# Substitutions in a nanobody against FK506-binding protein

The target is FK506-binding protein: MGGLIIEDLQEGFGKEAVKGKEITVHYTGWLENGTKFDSSLDRRQPLTITLGVGQVIKGWDEGFGGMKEGGKRKLTIPSEMGYGAHGAGGVIPPHATLIFEVELLKVYE

The starting nanobody, numbered sequentially along its chain: QVQLQESGGGLVQPGGSLRLSCAASGSTSNINSMGWYRQPPGKQREWVATILYGGATKYADSVKGRFAISRDNAKNTVYLQMNDLKPEDTAVYYCNAFTILGDSWGQGTQVTVSS

Computed backbone of the complex, before any changes:
């Protein structure tokens, strides 16, 4: 059964990430075989997105909900909530399950 | 938004060489990988080569040993050096940039390999 798996790695204490808010995060993503395909930490460039509006893959829109600033999560994202049957960018194969470690740095009003 | 602009296509004889360039502009700080795809006449778009932020490269089997991808991160530009060109390399070549937000694509540049 392939569904979104959310594992809290570290509890946050600040503002809560809810649908419609802008958030700034760091992330690292791997394929199931352990191959790292992306990391904002490697670029030293956090990512700012609006949560819950389809700006990012569905597994992120659902996986960040309820996180608080300073929190860290591991997200295991089935391909249906990721990049699907087509994959992406020559780095995500078709039907790929994705594993992310994410850190919520800031929630904006 | 990442905007991509390809250049360097043209007509070349078999055995010849071309160098494609693709400059990225806009929100480029989140680009993880850049790459090249091509669409031969009457066929579907196919992957050619990818280069990651850290410099690792990957190639389709059909171009390995003949094509070389490189990038200049300071200029946000990716290059494709195409050597020993063959008629089957004739295609529209598209630049691609991948971010976690999704792919961006250029408009394409025509490469024609013909006597």
């Amino acid at each position: 059964m392939g569904g979104l798996i959310i594992e809290d790695l570290q509890e946050g204490f600040g503002k809560e990430a809810v649908k419609g808010k802008e958030i700034t995060v760091h992330y690292t993503g791997w394929l199931e075989n352990g191959t790292k395909f992306d990391s904002s930490l490697d670029r030293r460039q956090p990512l700012t997105i609006t949560l819950g509006v389809g700006q990012v893959i569905k597994g992120w829109d659902e996986g960040f909900g309820g996180m608080k600033e300073g929190g860290k999560r591991k997200l295991t994202i089935p391909s249906e909530m990721g990049y699907g049957a087509h994959g992406a960018g020559g780095v995500i194969p078709p039907h790929a399950t994705l594993i992310f470690e994410v850190e919520l740095l800031k929630v904006y009003e | 938004q990442v905007q991509l602009q390809e250049s360097g296509g043209g007509l070349v004889q078999p055995g010849g060489s071309l160098r494609l360039s693709c400059a990225a502009s806009g929100s480029t700080s989140n680009i993880n990988s850049m790459g090249w795809y091509r669409q031969p006449p009457g066929k579907q778009r196919e992957w050619v080569a990818t280069i990651l932020y850290g410099g690792a490269t990957k190639y389709a089997d059909s171009v390995k040993g003949r094509f070389a991808i490189s990038r200049d991160n300071a200029k946000n530009t990716v290059y494709l050096q195409m050597n020993d060109l063959k008629p089957e390399d004739t295609a529209v070549y598209y630049c691609n940039a991948f971010t976690i937000l999704g792919d961006s694509w250029g408009q394409g540049t025509q490469v024609t390999v013909s006597s």

All structures and changes in binding described here are computed predictions, not measurements.

## Candidate 1: S29F

Before S29F goes on the order sheet, is it predicted to hurt binding?

Prediction: Yes, binding suffers. The binder's Ser29, in CDR1, rests against target Gln45. Phenylalanine leans on target Leu47 instead, and binder Ser33 loses its hydrogen bond to the backbone of target Gly89. The bulky ring may unsettle the loop.

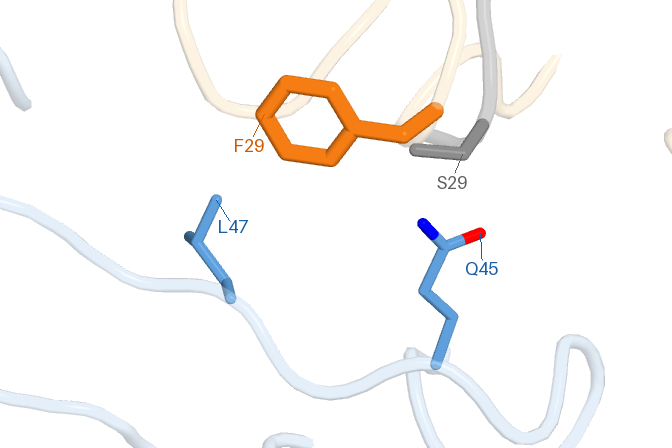
S29F near target Gln45 and Leu47, with the old side chain gray, the new one orange and target residues blue. The close-ups each come from a single predicted structure, whose polar contacts are dashed; the text follows the consensus of the predictions, so the two can differ.

## Candidate 2: F98D

What does F98D do to the modelled strength of the complex?

Prediction: It weakens it greatly. In the binder's CDR3, Phe98 nestles against target Tyr83, Ala88, Gly89 and Val91. With aspartate, no reliable bound arrangement emerges. A small, charged group is probably a poor substitute for a ring on this largely nonpolar surface.

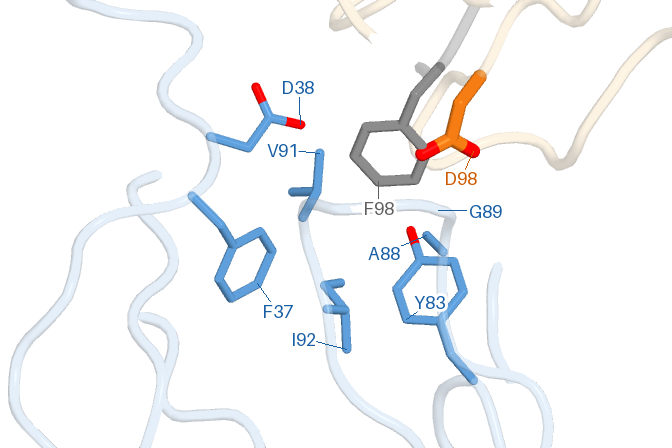
F98D among target residues including Tyr83, Ala88, Gly89 and Val91.

## Candidate 3: Y53W and T99I

Would you expect Y53W with T99I to loosen the binder's hold?

Prediction: Yes, it loosens. The binder's Tyr53, in CDR2, lies against target Arg43, and tryptophan also reaches neighboring Asp42. Binder position 99 only grazes target Tyr83, before and after. New contacts form elsewhere, while binder Asp103 loses its hydrogen bond to target Gly89. These shifts do not show which substitution is responsible.

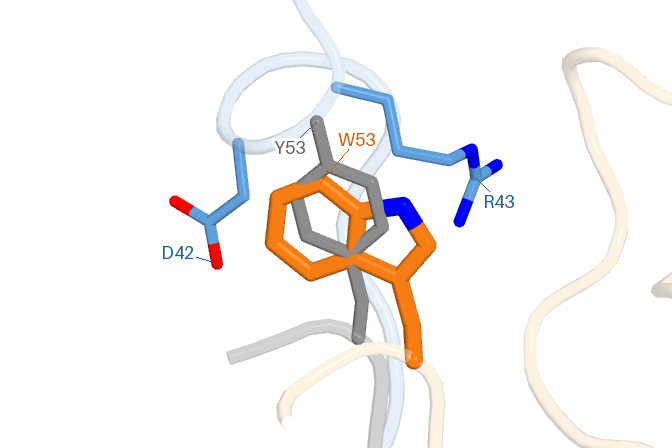
Y53W beside target Asp42 and Arg43.

## Candidate 4: I100T

Before ordering I100T, should we expect it to hurt binding?

Prediction: Yes, binding suffers badly. The binder's Ile100, in CDR3, sits among the rings of target Tyr27, Trp60 and Phe100, and its backbone hydrogen-bonds to target Tyr83. Threonine leaves the complex without a dependable structure. It likely underfills this aromatic pocket while burying a polar hydroxyl.

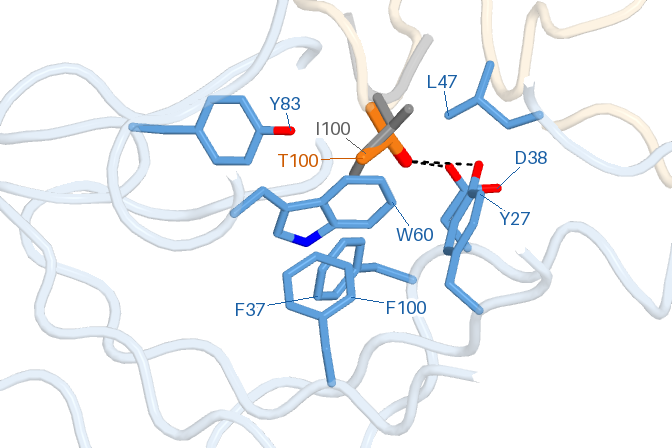
I100T among target residues including Tyr27, Trp60, Tyr83 and Phe100.

## Candidate 5: N30G

What does N30G do to the predicted strength of the complex?

Prediction: It weakens it. The binder's Asn30 only skims target Arg43, Gln45, Pro46 and Leu47, and glycine keeps just a faint touch on Arg43. Binder Leu101 gains contact with target Gln55. The contacts explain little here, though glycine may make CDR1 too flexible.

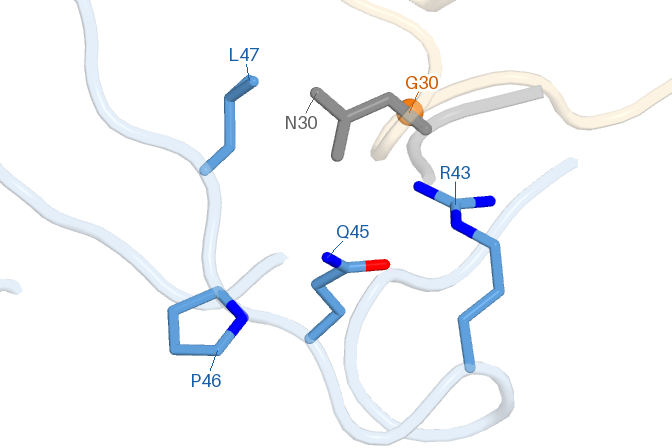
N30G near target Arg43, Gln45, Pro46 and Leu47.

## Candidate 6: N32E and D103E

Would you expect N32E with D103E to loosen the hold on the target?

Prediction: No, they tighten it. The binder's Asn32, in CDR1, hydrogen-bonds to the backbone of target Phe37 and touches Asp38. Glutamate trades that bond for a salt bridge with target Arg43, despite lying near the like charge of Asp38.

In CDR3, Glu103 keeps the aspartate's hydrogen bond to the target's Gly89 backbone and also settles against Ala88 and Gly89. The longer side chains may reach their partners better, but neither can be credited alone. Both are carried forward in the best design so far.

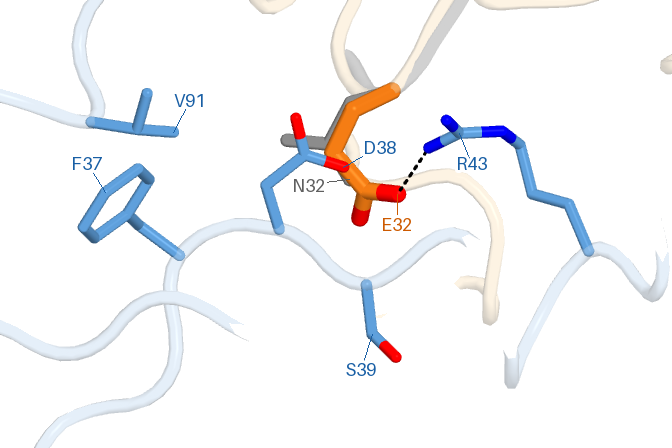
N32E among target residues including Phe37, Asp38 and Arg43.

## Candidate 7: S33Y and F98Y

Before S33Y and F98Y go on the order sheet, are they predicted to hurt binding?

Prediction: Yes, binding suffers relative to the best design so far. Binder position 33 swaps its hydrogen bond to target Gly89 for ring contact with Gly89 and Val91. Binder Tyr98 hydrogen-bonds to target Tyr83 but gives up the phenylalanine's contacts with Gly89, Val91 and Ile92. Binder Tyr37 and Lys58 also lose their bonds to target Gly90, suggesting that the added bulk shifts how this target loop is held.

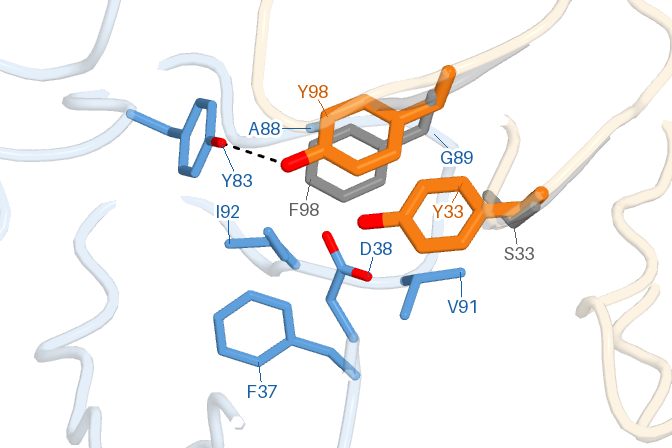
F98Y and S33Y near target Tyr83, Ala88, Gly89, Val91 and Ile92.

## Candidate 8: L101F and E103D

What do L101F and E103D do to the computed strength of the complex?

Prediction: Nothing notable. The binder's Leu101 touches target Gln55, while phenylalanine also covers Leu47, Ile49 and Val56. Back at aspartate, binder position 103 keeps its hydrogen bond to target Gly89 but fits less closely against it. The effects may cancel, or both may be small. Neither substitution is kept.

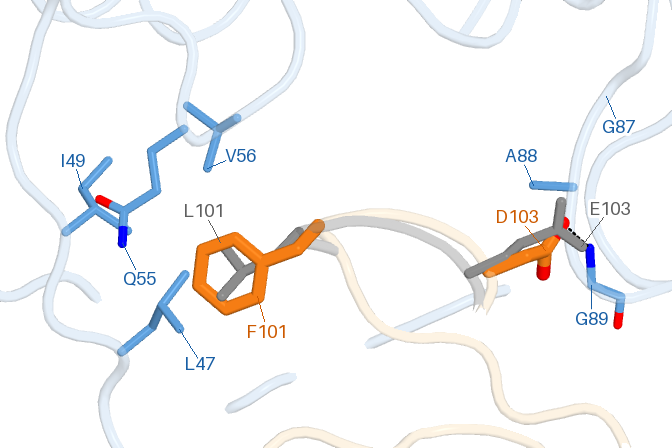
L101F and E103D near target Leu47, Ile49, Gln55, Val56, Ala88 and Gly89.

## Candidate 9: T50V and Y53E

Would you expect T50V with Y53E to loosen the binder's hold?

Prediction: Yes, it loosens considerably. In the binder's CDR2, position 50 only brushes target Gly89, Gly90 and Val91 with either side chain. Glu53 meets target Arg43 as the tyrosine does, but forms no salt bridge. Binder Ser29, Lys58 and Leu101 lose their contacts. Removing the threonine's hydroxyl, the tyrosine's ring, or both could be the cause.

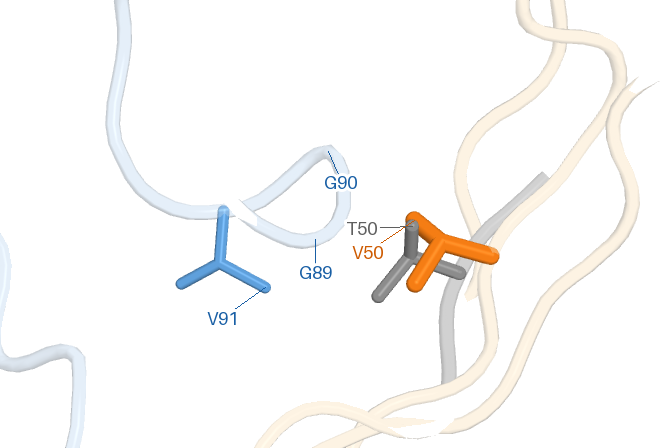
T50V beside target Gly89, Gly90 and Val91.

## Candidate 10: K58H

Before ordering K58H, should we expect it to hurt binding?

Prediction: No, it actually helps. The binder's Lys58, in CDR2, hydrogen-bonds to the backbone of target Gly90, whereas histidine rests on Val91. A compact ring may suit that nonpolar side chain better than a flexible, charged one does.

Elsewhere, binder Trp47 meets target Gly90, binder Leu52 meets target Phe37, and binder Glu32 hydrogen-bonds to the target's Ser39 backbone, although Phe98 slips off target Val91. K58H joins the best design so far.

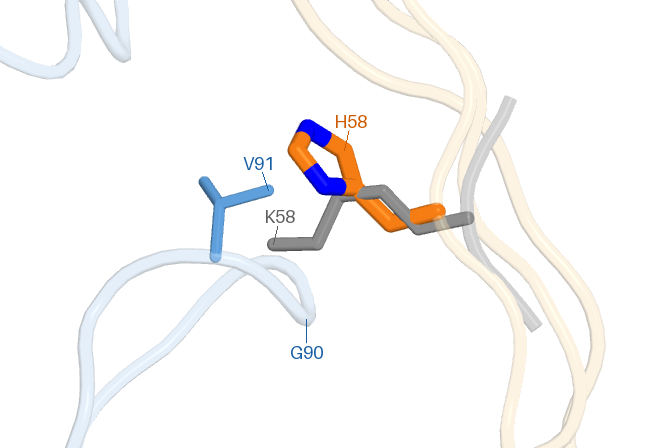
K58H beside target Gly90 and Val91.

## Candidate 11: S29F

What does S29F do to the modelled strength of this updated complex?

Prediction: It weakens it. The binder's Ser29 now touches target Gln45 and hydrogen-bonds through its backbone to target Arg43. Phenylalanine makes only glancing contact with either, and binder Glu32 loses its bond to target Ser39. In both backgrounds the ring costs a nearby CDR1 hydrogen bond, which suggests that a small residue fits better.

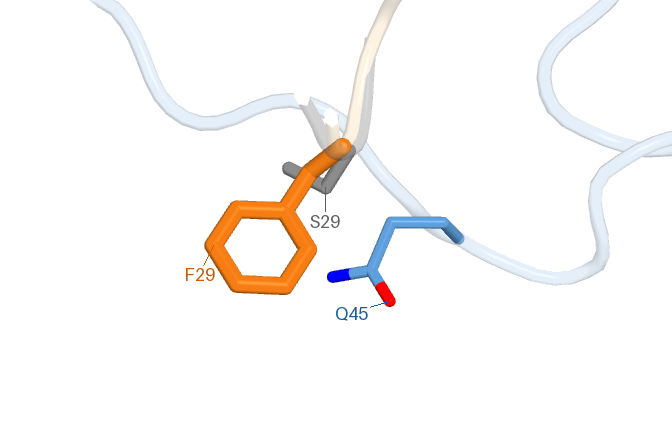
S29F beside target Gln45.

## Candidate 12: F98Y

Would you expect F98Y on its own to loosen the hold?

Prediction: No, the hold is essentially unchanged. Binder Tyr98 keeps the phenylalanine's contacts with target Tyr83, Ala88, Gly89 and Ile92, reaches Asp38, and hydrogen-bonds to Tyr83. The new bond may only repay the cost of taking a hydroxyl out of water. This casts suspicion on S33Y in candidate 7, although the background differs. Phe98 stays.

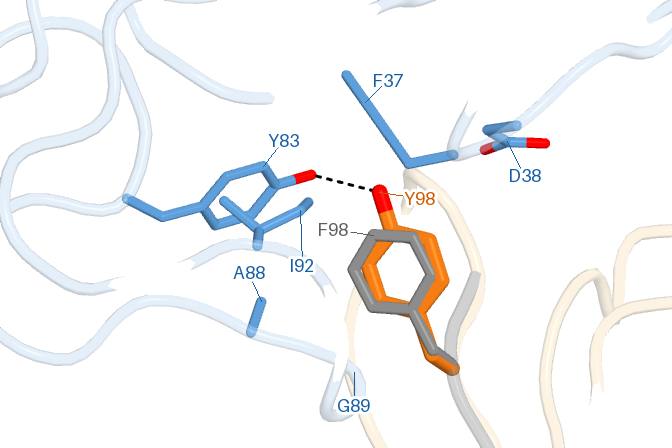
F98Y among target residues including Asp38, Tyr83, Ala88, Gly89 and Ile92.

## Candidate 13: G54D

Before G54D goes on the order sheet, is it predicted to hurt binding?

Prediction: No, it helps. The binder's Gly54, in CDR2, has no lasting contact with the target, while aspartate forms a salt bridge with target Lys36. That attraction seems to outweigh having both Asp54 and Glu32 near the negative charge of target Asp42, and losing binder Ser33's bond to target Gly89. G54D is carried forward.

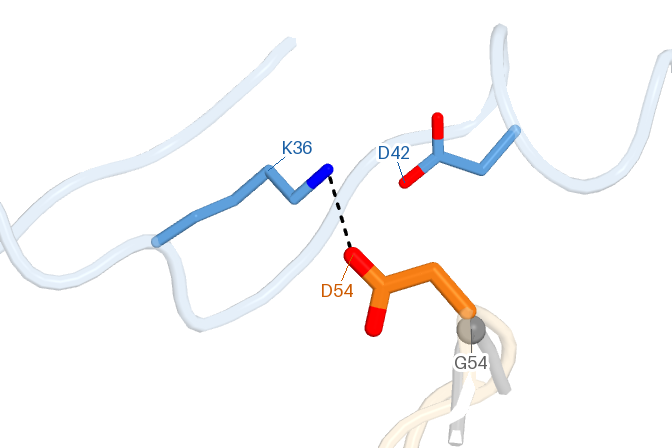
G54D near target Lys36 and Asp42.

## Candidate 14: N30F and D54S

What do N30F and D54S do to the predicted strength of the complex?

Prediction: They weaken it greatly. Binder Phe30 presses against target Gln45 and Leu47, which the asparagine only skims. Serine at binder position 54 gives up the salt bridge to target Lys36 and finds no other partner. Binder Glu32 and Thr50 lose hydrogen bonds to the target backbone too. The missing bridge probably contributes, but the ring may share the blame.

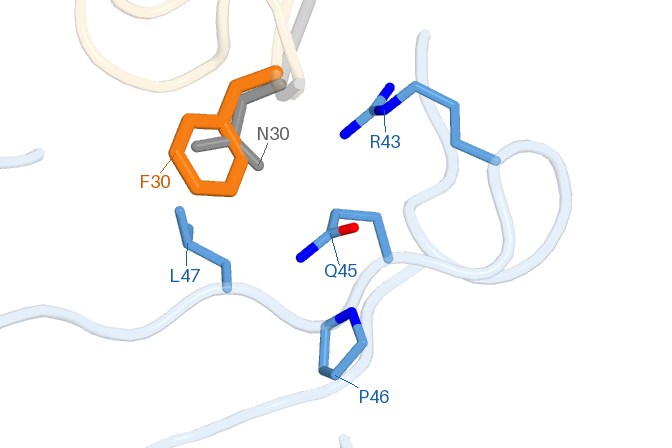
N30F near target Arg43, Gln45, Pro46 and Leu47.

## Candidate 15: E32F

Would you expect E32F to loosen the binder's hold?

Prediction: Yes, it loosens sharply. The binder's Glu32 has a salt bridge with target Arg43 and a hydrogen bond to the backbone of target Ser39. Phenylalanine forfeits both and lies against target Phe37, Asp38, Tyr83, Ala88 and Ile92, while binder Ser29 and Tyr53 lose their contacts. Broader nonpolar contact apparently cannot replace this polar anchor, even with the like-charge repulsion removed.

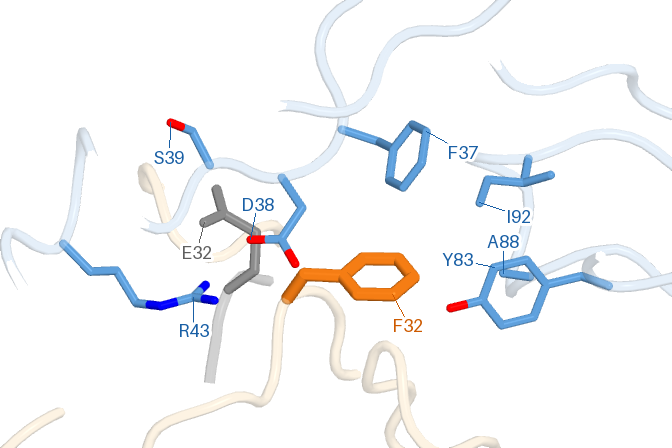
E32F among target Phe37, Asp38, Ser39, Arg43, Tyr83, Ala88 and Ile92.

## Candidate 16: S33D

Before ordering S33D, should we expect it to hurt binding?

Prediction: Yes, binding suffers. The binder's Ser33 now only grazes target Gly89, and aspartate makes similarly faint contact with Gly89, Gly90 and Val91. Binder Thr50 loses its hydrogen bond to Gly89, and binder Tyr37's bond moves from Gly90 to Gly89. Like tyrosine earlier, a side chain larger than serine may disturb the grip on this loop, here with an unpaired charge as well.

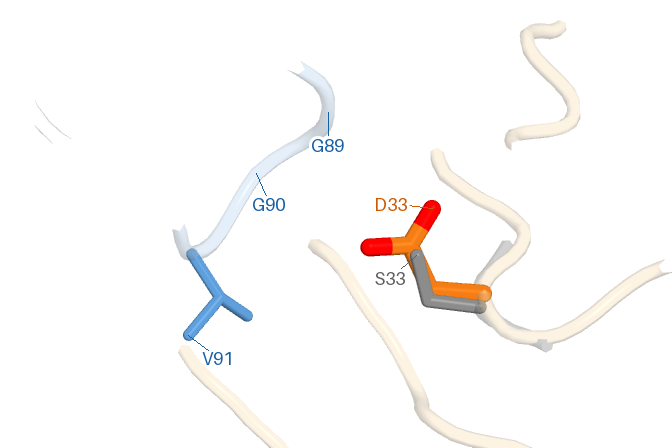
S33D beside target Gly89, Gly90 and Val91.

## What this target wants from a binder

The best design overall carries N32E, G54D, K58H and D103E. It is predicted to bind far better than the starting nanobody, with a confidently modelled interface.

Its sequence: QVQLQESGGGLVQPGGSLRLSCAASGSTSNIESMGWYRQPPGKQREWVATILYDGATHYADSVKGRFAISRDNAKNTVYLQMNDLKPEDTAVYYCNAFTILGESWGQGTQVTVSS

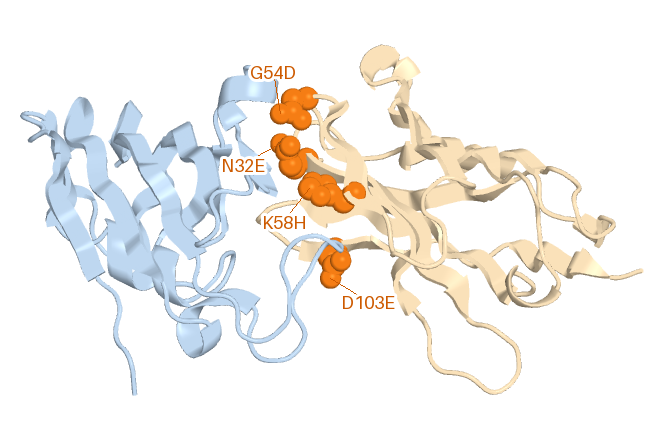
The whole final complex, with the target pale blue, the binder pale orange and the side chains that differ from the start as orange spheres.

The predictions favor a hydrophobic core supplied by the binder's CDR3. Ile100 fills the pocket lined by target Tyr27, Leu47, Trp60 and Phe100. Position 98 needs a ring beside target Tyr83, Ala88 and Ile92, with phenylalanine and tyrosine faring about equally.

Around that core, they favor acidic binder residues that reach a positive partner: Glu32 for target Arg43 and Asp54 for target Lys36. Nearby target aspartates appear tolerable when those salt bridges form.

The target loop from Ala88 to Val91 is held by hydrogen bonds to its backbone from binder Tyr37, Thr50 and Glu103, and by close contact with Trp47 and His58. Histidine is preferred to lysine at 58, while the separate value of glutamate at 103 remains unsettled.

In the binder, the predictions favor keeping small serines at 29 and 33, Asn30 and Tyr53, though the evidence for Tyr53 comes only from paired substitutions. They argue against aspartate at 98, threonine at 100, glycine at 30 and large rings added to CDR1, where extra contact repeatedly comes with weaker predicted binding.